# Minibinder variants against a bacterial winged helix-turn-helix regulator

The site on this bacterial winged helix-turn-helix transcriptional regulator poses a problem of mixed chemistry. Its helices present leucine, valine and phenylalanine alongside arginine, lysine and glutamine. A binder has to cover the nonpolar surface while leaving polar groups with either water or a partner.

Target sequence: MKETARVFRALADPTRRQILQELKRGELAAGAITARFDISAPAISRHLAILKAADLVSERRDGNRIYYRLEADRLAAHVGDFLSQVCPTQFRQRRRTGRRTAS

Starting minibinder, 78 residues: SLDGFSRREQPKIFRYAIKFLVMVMLGGATEAAVRKLARGLTKDEKEAAAEHLEKIAPILEDEQMRSTLMNVVSVLRQ

Predicted structure:
Amino acid sequence: MKETARVFRALADPTRRQILQELKRGELAAGAITARFDISAPAISRHLAILKAADLVSERRDGNRIYYRLEADRLAAHVGDFLSQVCPTQFRQRRRTGRRTAS
Amino acid sequence: SLDGFSRREQPKIFRYAIKFLVMVMLGGATEAAVRKLARGLTKDEKEAAAEHLEKIAPILEDEQMRSTLMNVVSVLRQ
Repeated sequence: MKETARVFRALADPTRRQILQELKRGELAAGAITARFDISAPAISRHLAILKAADLVSERRDGNRIYYRLEADRLAAHVGDFLSQVCPTQFRQRRRTGRRTAS
Repeated sequence: SLDGFSRREQPKIFRYAIKFLVMVMLGGATEAAVRKLARGLTKDEKEAAAEHLEKIAPILEDEQMRSTLMNVVSVLRQ
């Protein structure tokens, strides 16, 4: 629940959603991300820190550059955990039909 | 690969519900994008996914995200 709330809060900001959209196509250096947005580099860095703290991006150092990657599997896992908590019976069963007694 | 688990409808609907909700959360849930993704679902499966997503809407604190989610539900029911 607390991790899921952090994910939802991280994605309530339109700029952070657009940053993740850019990362869907592959990892980007911090400078390349900044170049795609008409806001300051410190503001982008702050957004990236929030996304990293929410477990939605990871960073990789290569010399003096930092590259960011969308952790698509982690995002999907957080969303899946959330859905399982909201609708546990429907998502935990293998069958839709209600014939669940045979195992 | 076992993508598209049609013989296990519950896992398929669950995976698609994840995909739709991720789309809403990332801000890319246009009507065209939702329809394109929904091509993988039958009419009954779209309704099942819509029912699941509809249960999420009251729990979302962000009003814009909640509204977008309900638009996705509407598209799935068309």

Every structure and outcome here is computed, and nothing is measured at the bench. Each round is built on and compared with the baseline, the best design up to that point. All mutations are in the binder.

## Round 1: H52I and I56G

H52I and I56G, both in helix 3, together outperform the starting design in silico. H52 only grazes target C87, whereas I52 rests against both C87 and L83. I56 lies against target F82, L83 and V86, and glycine keeps just a faint touch on F82 and V86. Binder I18 also loses target L83.

The new isoleucine may take over the covering of L83, but the effects of the two mutations cannot be separated. Both enter the baseline.

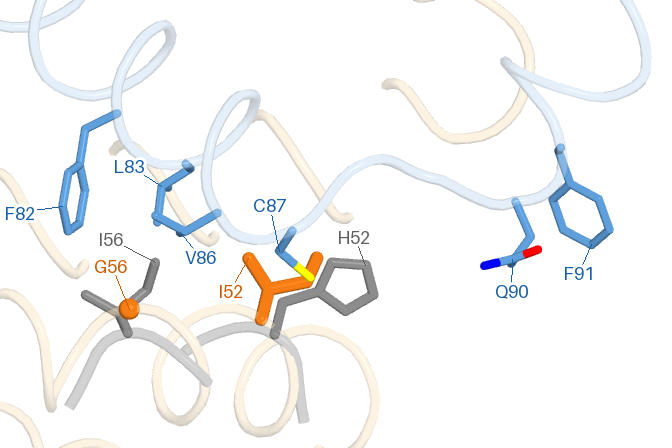
H52I and I56G near target F82, L83, V86 and C87, with old side chains in gray, new ones in orange and target residues in blue. Dashes in these pictures mark polar contacts in a single prediction; only those that persist from model to model count as bonds in the text.

## Round 2: V22Y and L60F

With V22Y in helix 1 and L60F in a loop, the design ranks far lower. V22 sits against target L75 and V79, while tyrosine meets L75 and A76, and binder I18 loses its contact with A76. Position 60 touches target F8 either way. Binder D62 gains a salt bridge to target R17, which binder M65 now also reaches.

Aromatic rings may be too bulky at one or both positions, though neither is tested alone. The pair is dropped.

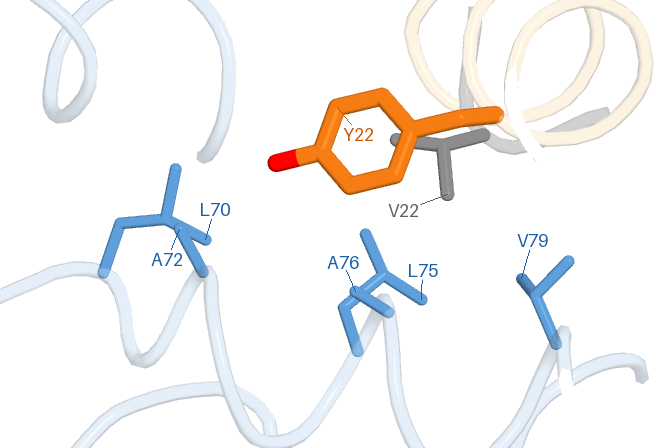
V22Y beside target L75, A76 and V79.

## Round 3: R7K

R7K leaves the ranking about where it was. Neither arginine nor lysine makes a lasting target contact from this loop, and the positive charge is conserved, so the interface probably sees little difference. R7 stays.

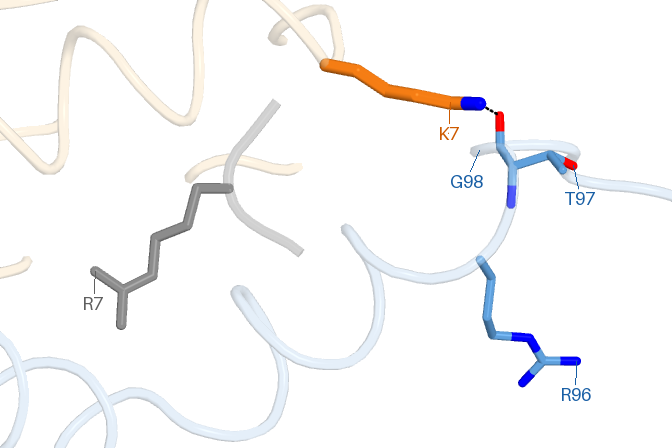
R7K near target R96, T97 and G98, with the old binder laid onto the new pose.

## Round 4: I59R

I59R, in helix 3, is expected to enhance affinity. Arginine lies against target F82 and V86 as isoleucine does, and elsewhere binder L2 picks up target F91. The hydrocarbon stem of arginine can cover nonpolar surface while its charged tip stays in water, which may suit this position. No new salt bridge appears, and the local contacts do not explain the gain. R59 is carried forward.

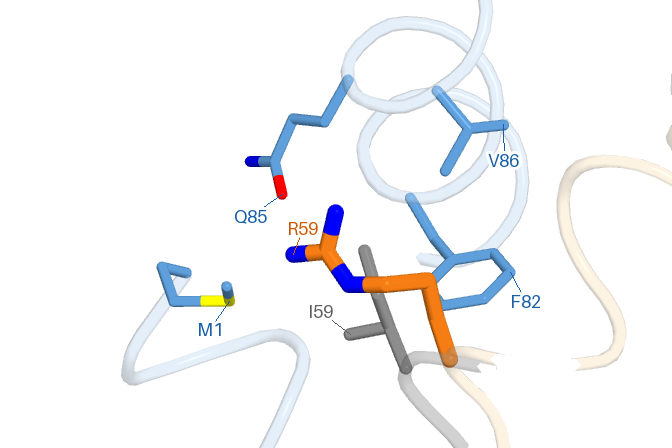
I59R beside target F82, Q85 and V86.

## Round 5: G28E

The loop mutation G28E ranks higher than the baseline. Glycine scarcely reaches target Q21, but glutamate lies along Q21 and K24 and forms a salt bridge with the lysine. Binder D62 also gains contact with target A12. The likely benefit is that a position with no side chain now offers both reach and a complementary charge. E28 joins the baseline.

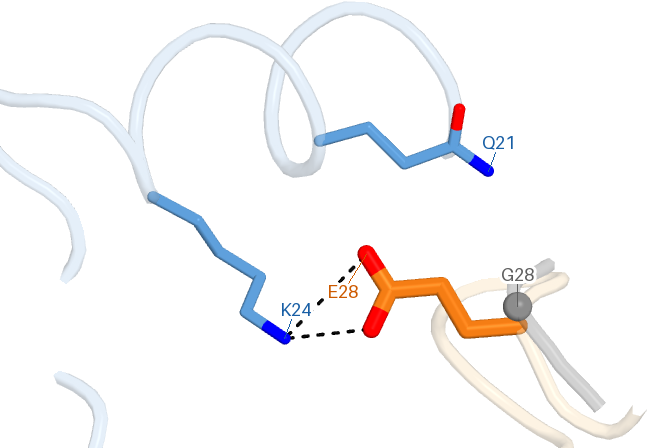
G28E with target Q21 and K24.

## Round 6: L21Y

L21Y, in helix 1, underperforms in silico. Leucine nestles among target V79, F82 and L83, and tyrosine keeps these while adding F8. Other contacts give way, however: binder R59 loses target V86, binder L60 loses target F82, and binder D62 loses target A12. The larger ring may push neighbouring surfaces apart, and its hydroxyl is probably a poor match for such nonpolar surroundings. L21 is retained.

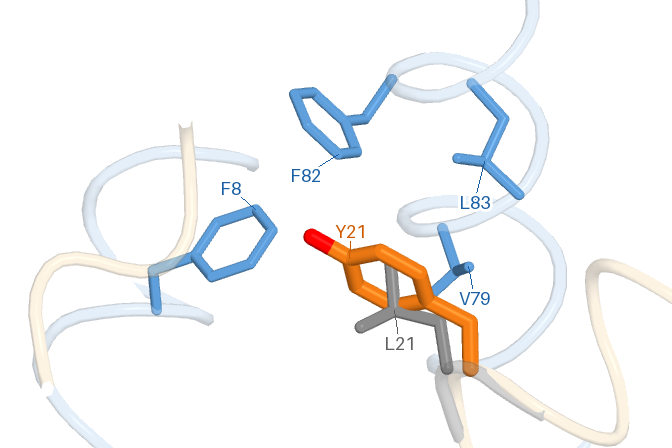
L21Y among target F8, V79, F82 and L83.

## Round 7: Q64E

Q64E, in helix 4, ranks level with the baseline. A glancing contact with target R17 becomes a salt bridge, while binder I52 loses target C87. Pairing charges means partly stripping them of water, a cost that may cancel the attraction here. The baseline keeps Q64.

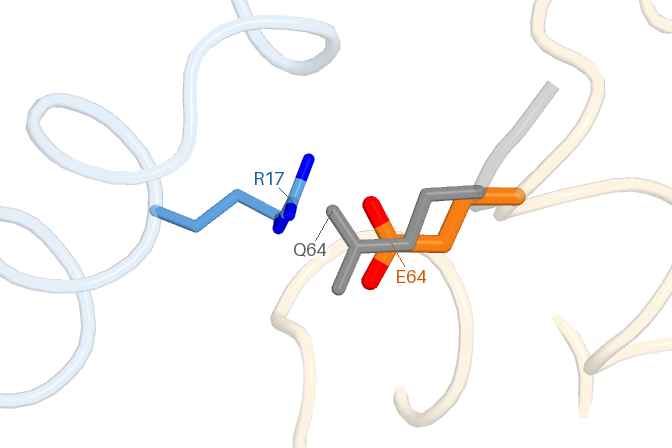
Q64E with target R17.

## Round 8: R7E

R7E has no clear effect on predicted affinity. The charge is reversed, yet glutamate, like arginine and lysine, finds no steady partner on the target. This loop position appears indifferent to the sign of its charge, and the mutation is set aside.

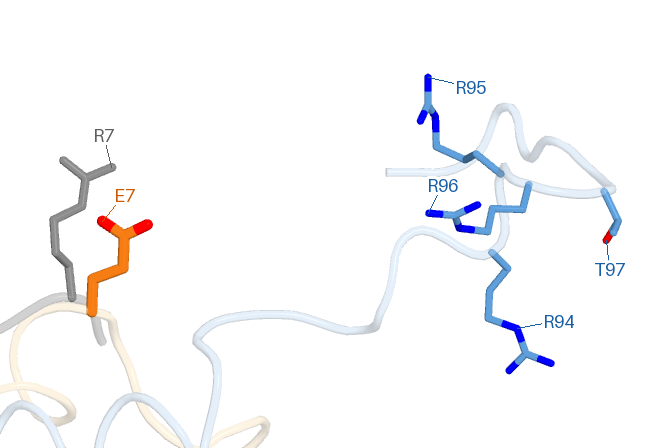
R7E near target R94, R95, R96 and T97.

## Round 9: I18V

I18V, in helix 1, performs much like the baseline in silico. Isoleucine covers target A76, V79 and G80, and the shorter valine keeps A76 and V79. Both are branched and nonpolar, which seems to matter more than reaching G80. I18 remains.

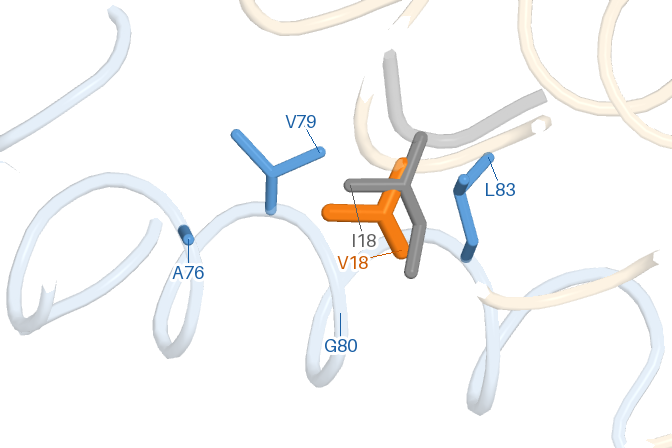
I18V facing target A76, V79 and G80.

## Round 10: L26I

The ranking holds steady with L26I in helix 1. Isoleucine keeps the contact with target L20 and the backbone hydrogen bond to target Q21, but lets go of L75. Meanwhile binder M25 gains target V79, so nonpolar contact may simply be redistributed. L26 stays.

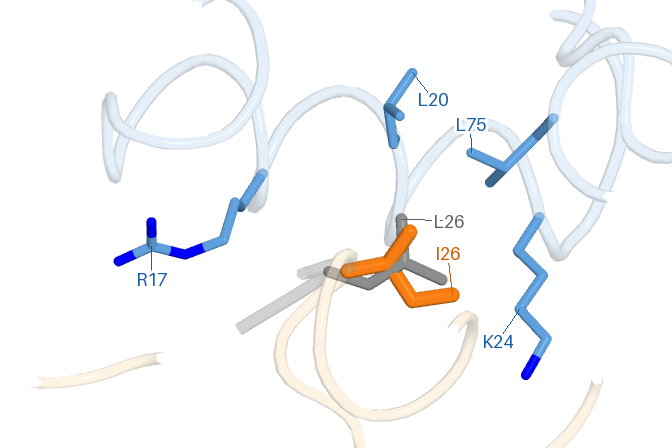
L26I near target L20, K24 and L75.

## Round 11: F14H and L26F

F14H and L26F, both in helix 1, are together expected to reduce affinity sharply. F14 spans target G80, L83 and F91, of which histidine keeps only F91. F26 retains leucine's contacts with target L20 and L75 and the backbone hydrogen bond to Q21, and extends to K24 and L70. Binder E28 no longer lies against target K24, while binder M25 gains target V79.

Histidine may be too polar for its patch, or F26 may crowd E28, and this round cannot tell which. Neither mutation is kept.

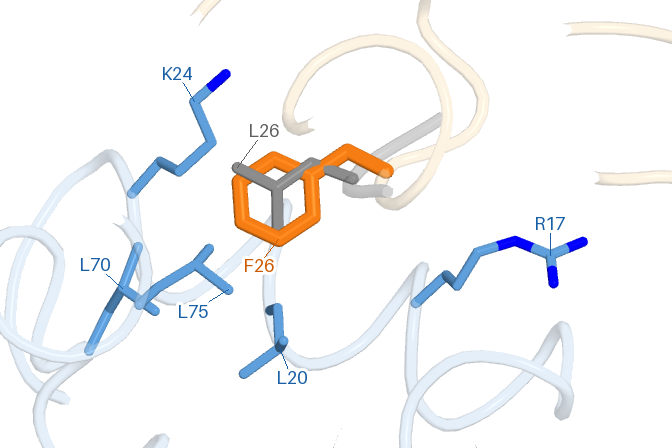
L26F among target L20, K24, L70 and L75.

## Round 12: E51Y

E51Y, in helix 3, ranks about the same. Although it adjoins binder I52, this position holds no persistent target contact as glutamate or as tyrosine, so the ring presumably has nothing to cover. The baseline is unchanged.

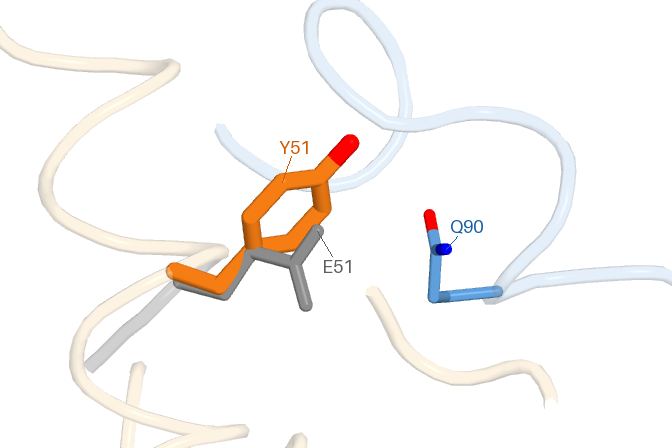
E51Y with target Q90.

## Round 13: A17Q

A17Q, in helix 1, makes little difference in silico. Alanine skims target L83, and glutamine skims both L83 and Q90. The pose shifts, with binder R59 gaining a hydrogen bond to the backbone of target Q85 and binder I52 losing target L83. These changes may offset each other. A17 is retained.

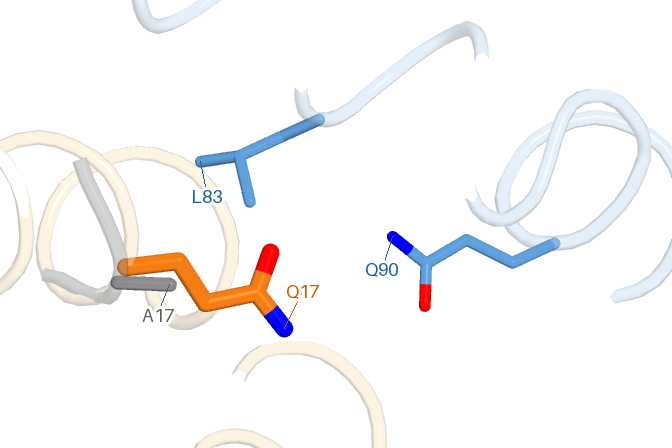
A17Q near target L83 and Q90.

## Round 14: F14Y

Predicted affinity is essentially unchanged by F14Y. Tyrosine keeps target F91 and gives up G80 and L83, just as histidine does in round 11. Those lost contacts alone are therefore unlikely to explain that round's steep fall, which could reflect histidine's chemistry, L26F or their combination. F14 stays.

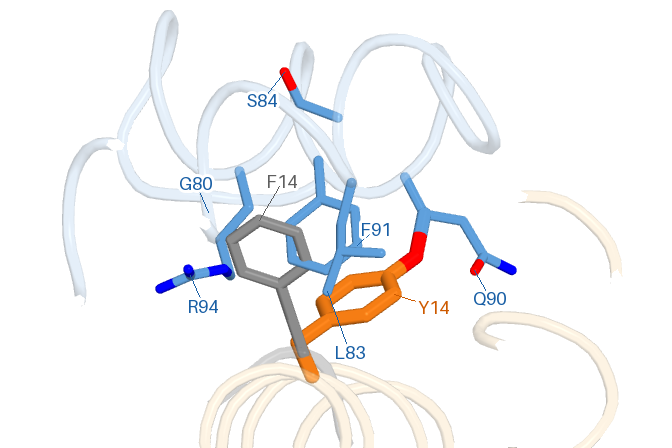
F14Y beside target G80, L83 and F91.

## Round 15: D62F

The loop mutation D62F ranks far below the baseline. Aspartate sits against target A12, but the variant cannot be placed reliably on the target, so its contacts offer no explanation. One possibility is that the loop needs a small polar residue, since aspartate often stabilizes turns and the starts of helices. The mutation is discarded.

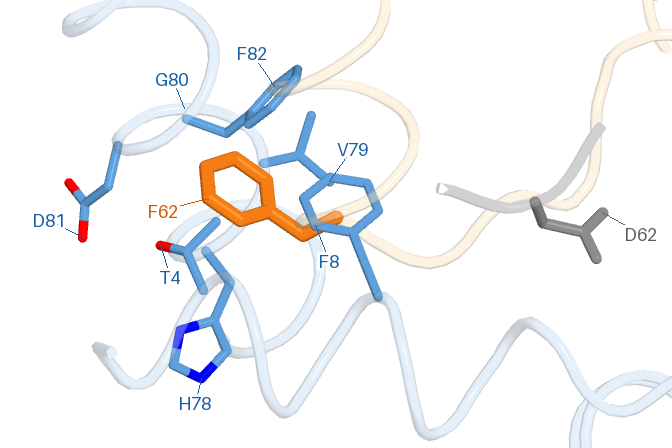
D62F, with the variant laid onto the earlier design's pose and target T4, F8, V79 and F82 drawn.

## Round 16: S6W

S6W, also in a loop, neither raises nor lowers the ranking appreciably. Serine has no stable target contact, whereas tryptophan reaches target C87 in a shifted pose. At the same time, binder F14, E28 and I52 lose their packing against target F91, K24 and C87, respectively. The new contact seems to come at the expense of existing ones, and S6 remains.

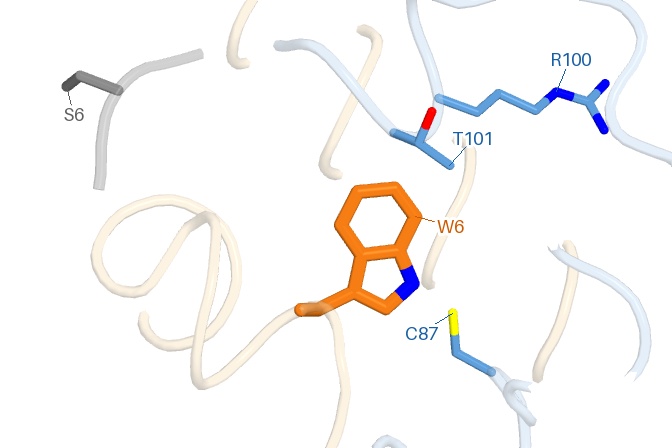
S6W near target C87, R100 and T101, with the old binder laid onto the new pose.

## Round 17: M25I

M25I, in helix 1, outperforms the baseline in silico. Isoleucine keeps methionine's contacts with target F8 and L11 and adds L75. Binder L53 gains target L83, and binder D62 forms a salt bridge with target R17. On the other hand, binder K55 comes close to the like-charged target R94, and binder F14, E28 and M65 lose target F91, Q21 and L11, respectively.

A branched, less flexible side chain may fit this nonpolar patch better, though the wider rearrangement could also contribute. I25 is carried forward.

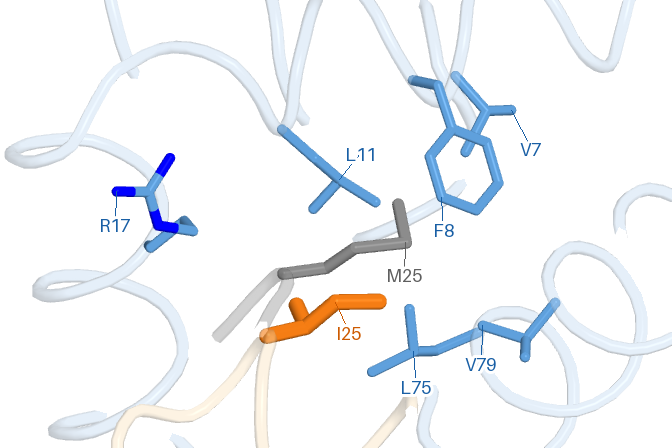
M25I among target F8, L11, L75 and V79.

## Round 18: G56S

G56S, in helix 3, ranks on a par with the baseline. Glycine brushes target F82 and V86, while serine settles against F82. Binder F14 regains target F91, and binder K55 is no longer close to target R94, but binder I52 and L53 lose target C87 and L83, respectively. The exchange looks roughly even, and G56 stays.

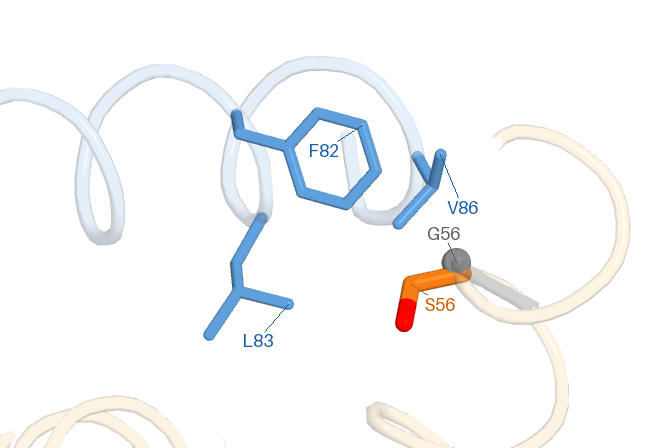
G56S beside target F82, L83 and V86.

## The resulting design

The best design overall is the baseline from round 17, which carries M25I, G28E, H52I, I56G and I59R. It ranks far higher than the start, and its interface is predicted with confidence.

Final sequence: SLDGFSRREQPKIFRYAIKFLVMVILGEATEAAVRKLARGLTKDEKEAAAEILEKGAPRLEDEQMRSTLMNVVSVLRQ

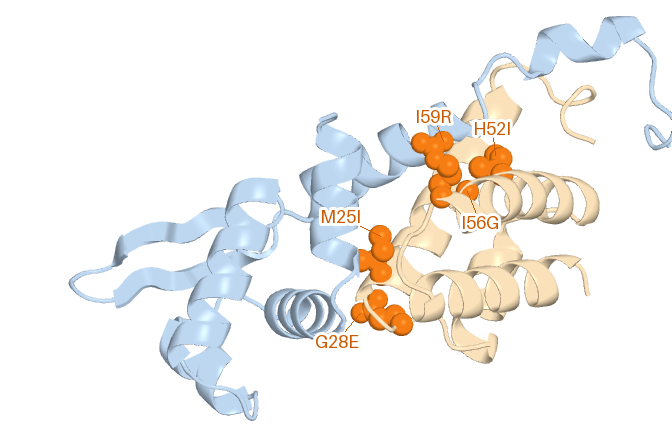
The whole final complex, with the target in pale blue, the binder in pale orange and side chains that differ from the start as orange spheres.

## What this target wants from a binder

The predictions favor a nonpolar face on binder helix 1, where F14, I18, L21, V22, I25 and L26 cover target F8, L11, L20 and the helix running from L75 to S84. Isoleucine is preferred to methionine at binder position 25, and leucine to tyrosine at 21. Close relatives are tolerated in F14Y, I18V and L26I.

On binder helix 3, the favored arrangement is isoleucine at 52 together with a small residue, glycine or serine, at 56. With the long side chain of R59, these face target F82, L83, V86 and C87. In the binder's loops, L60 covers target F8 and F82, while acidic E28 and D62 pair with target K24 and R17. A salt bridge is no guarantee of a higher rank, as Q64E shows, and the mutations tried at binder positions 6, 7, 17 and 51 bring no clear gain.

The predictions argue against tyrosine at binder position 21 and phenylalanine at 62. They also strongly disfavor V22Y with L60F and F14H with L26F, each judged only as a pair. Overall, they favor a largely aliphatic core without added aromatic bulk, flanked by acidic loop residues within reach of the target's positive charges.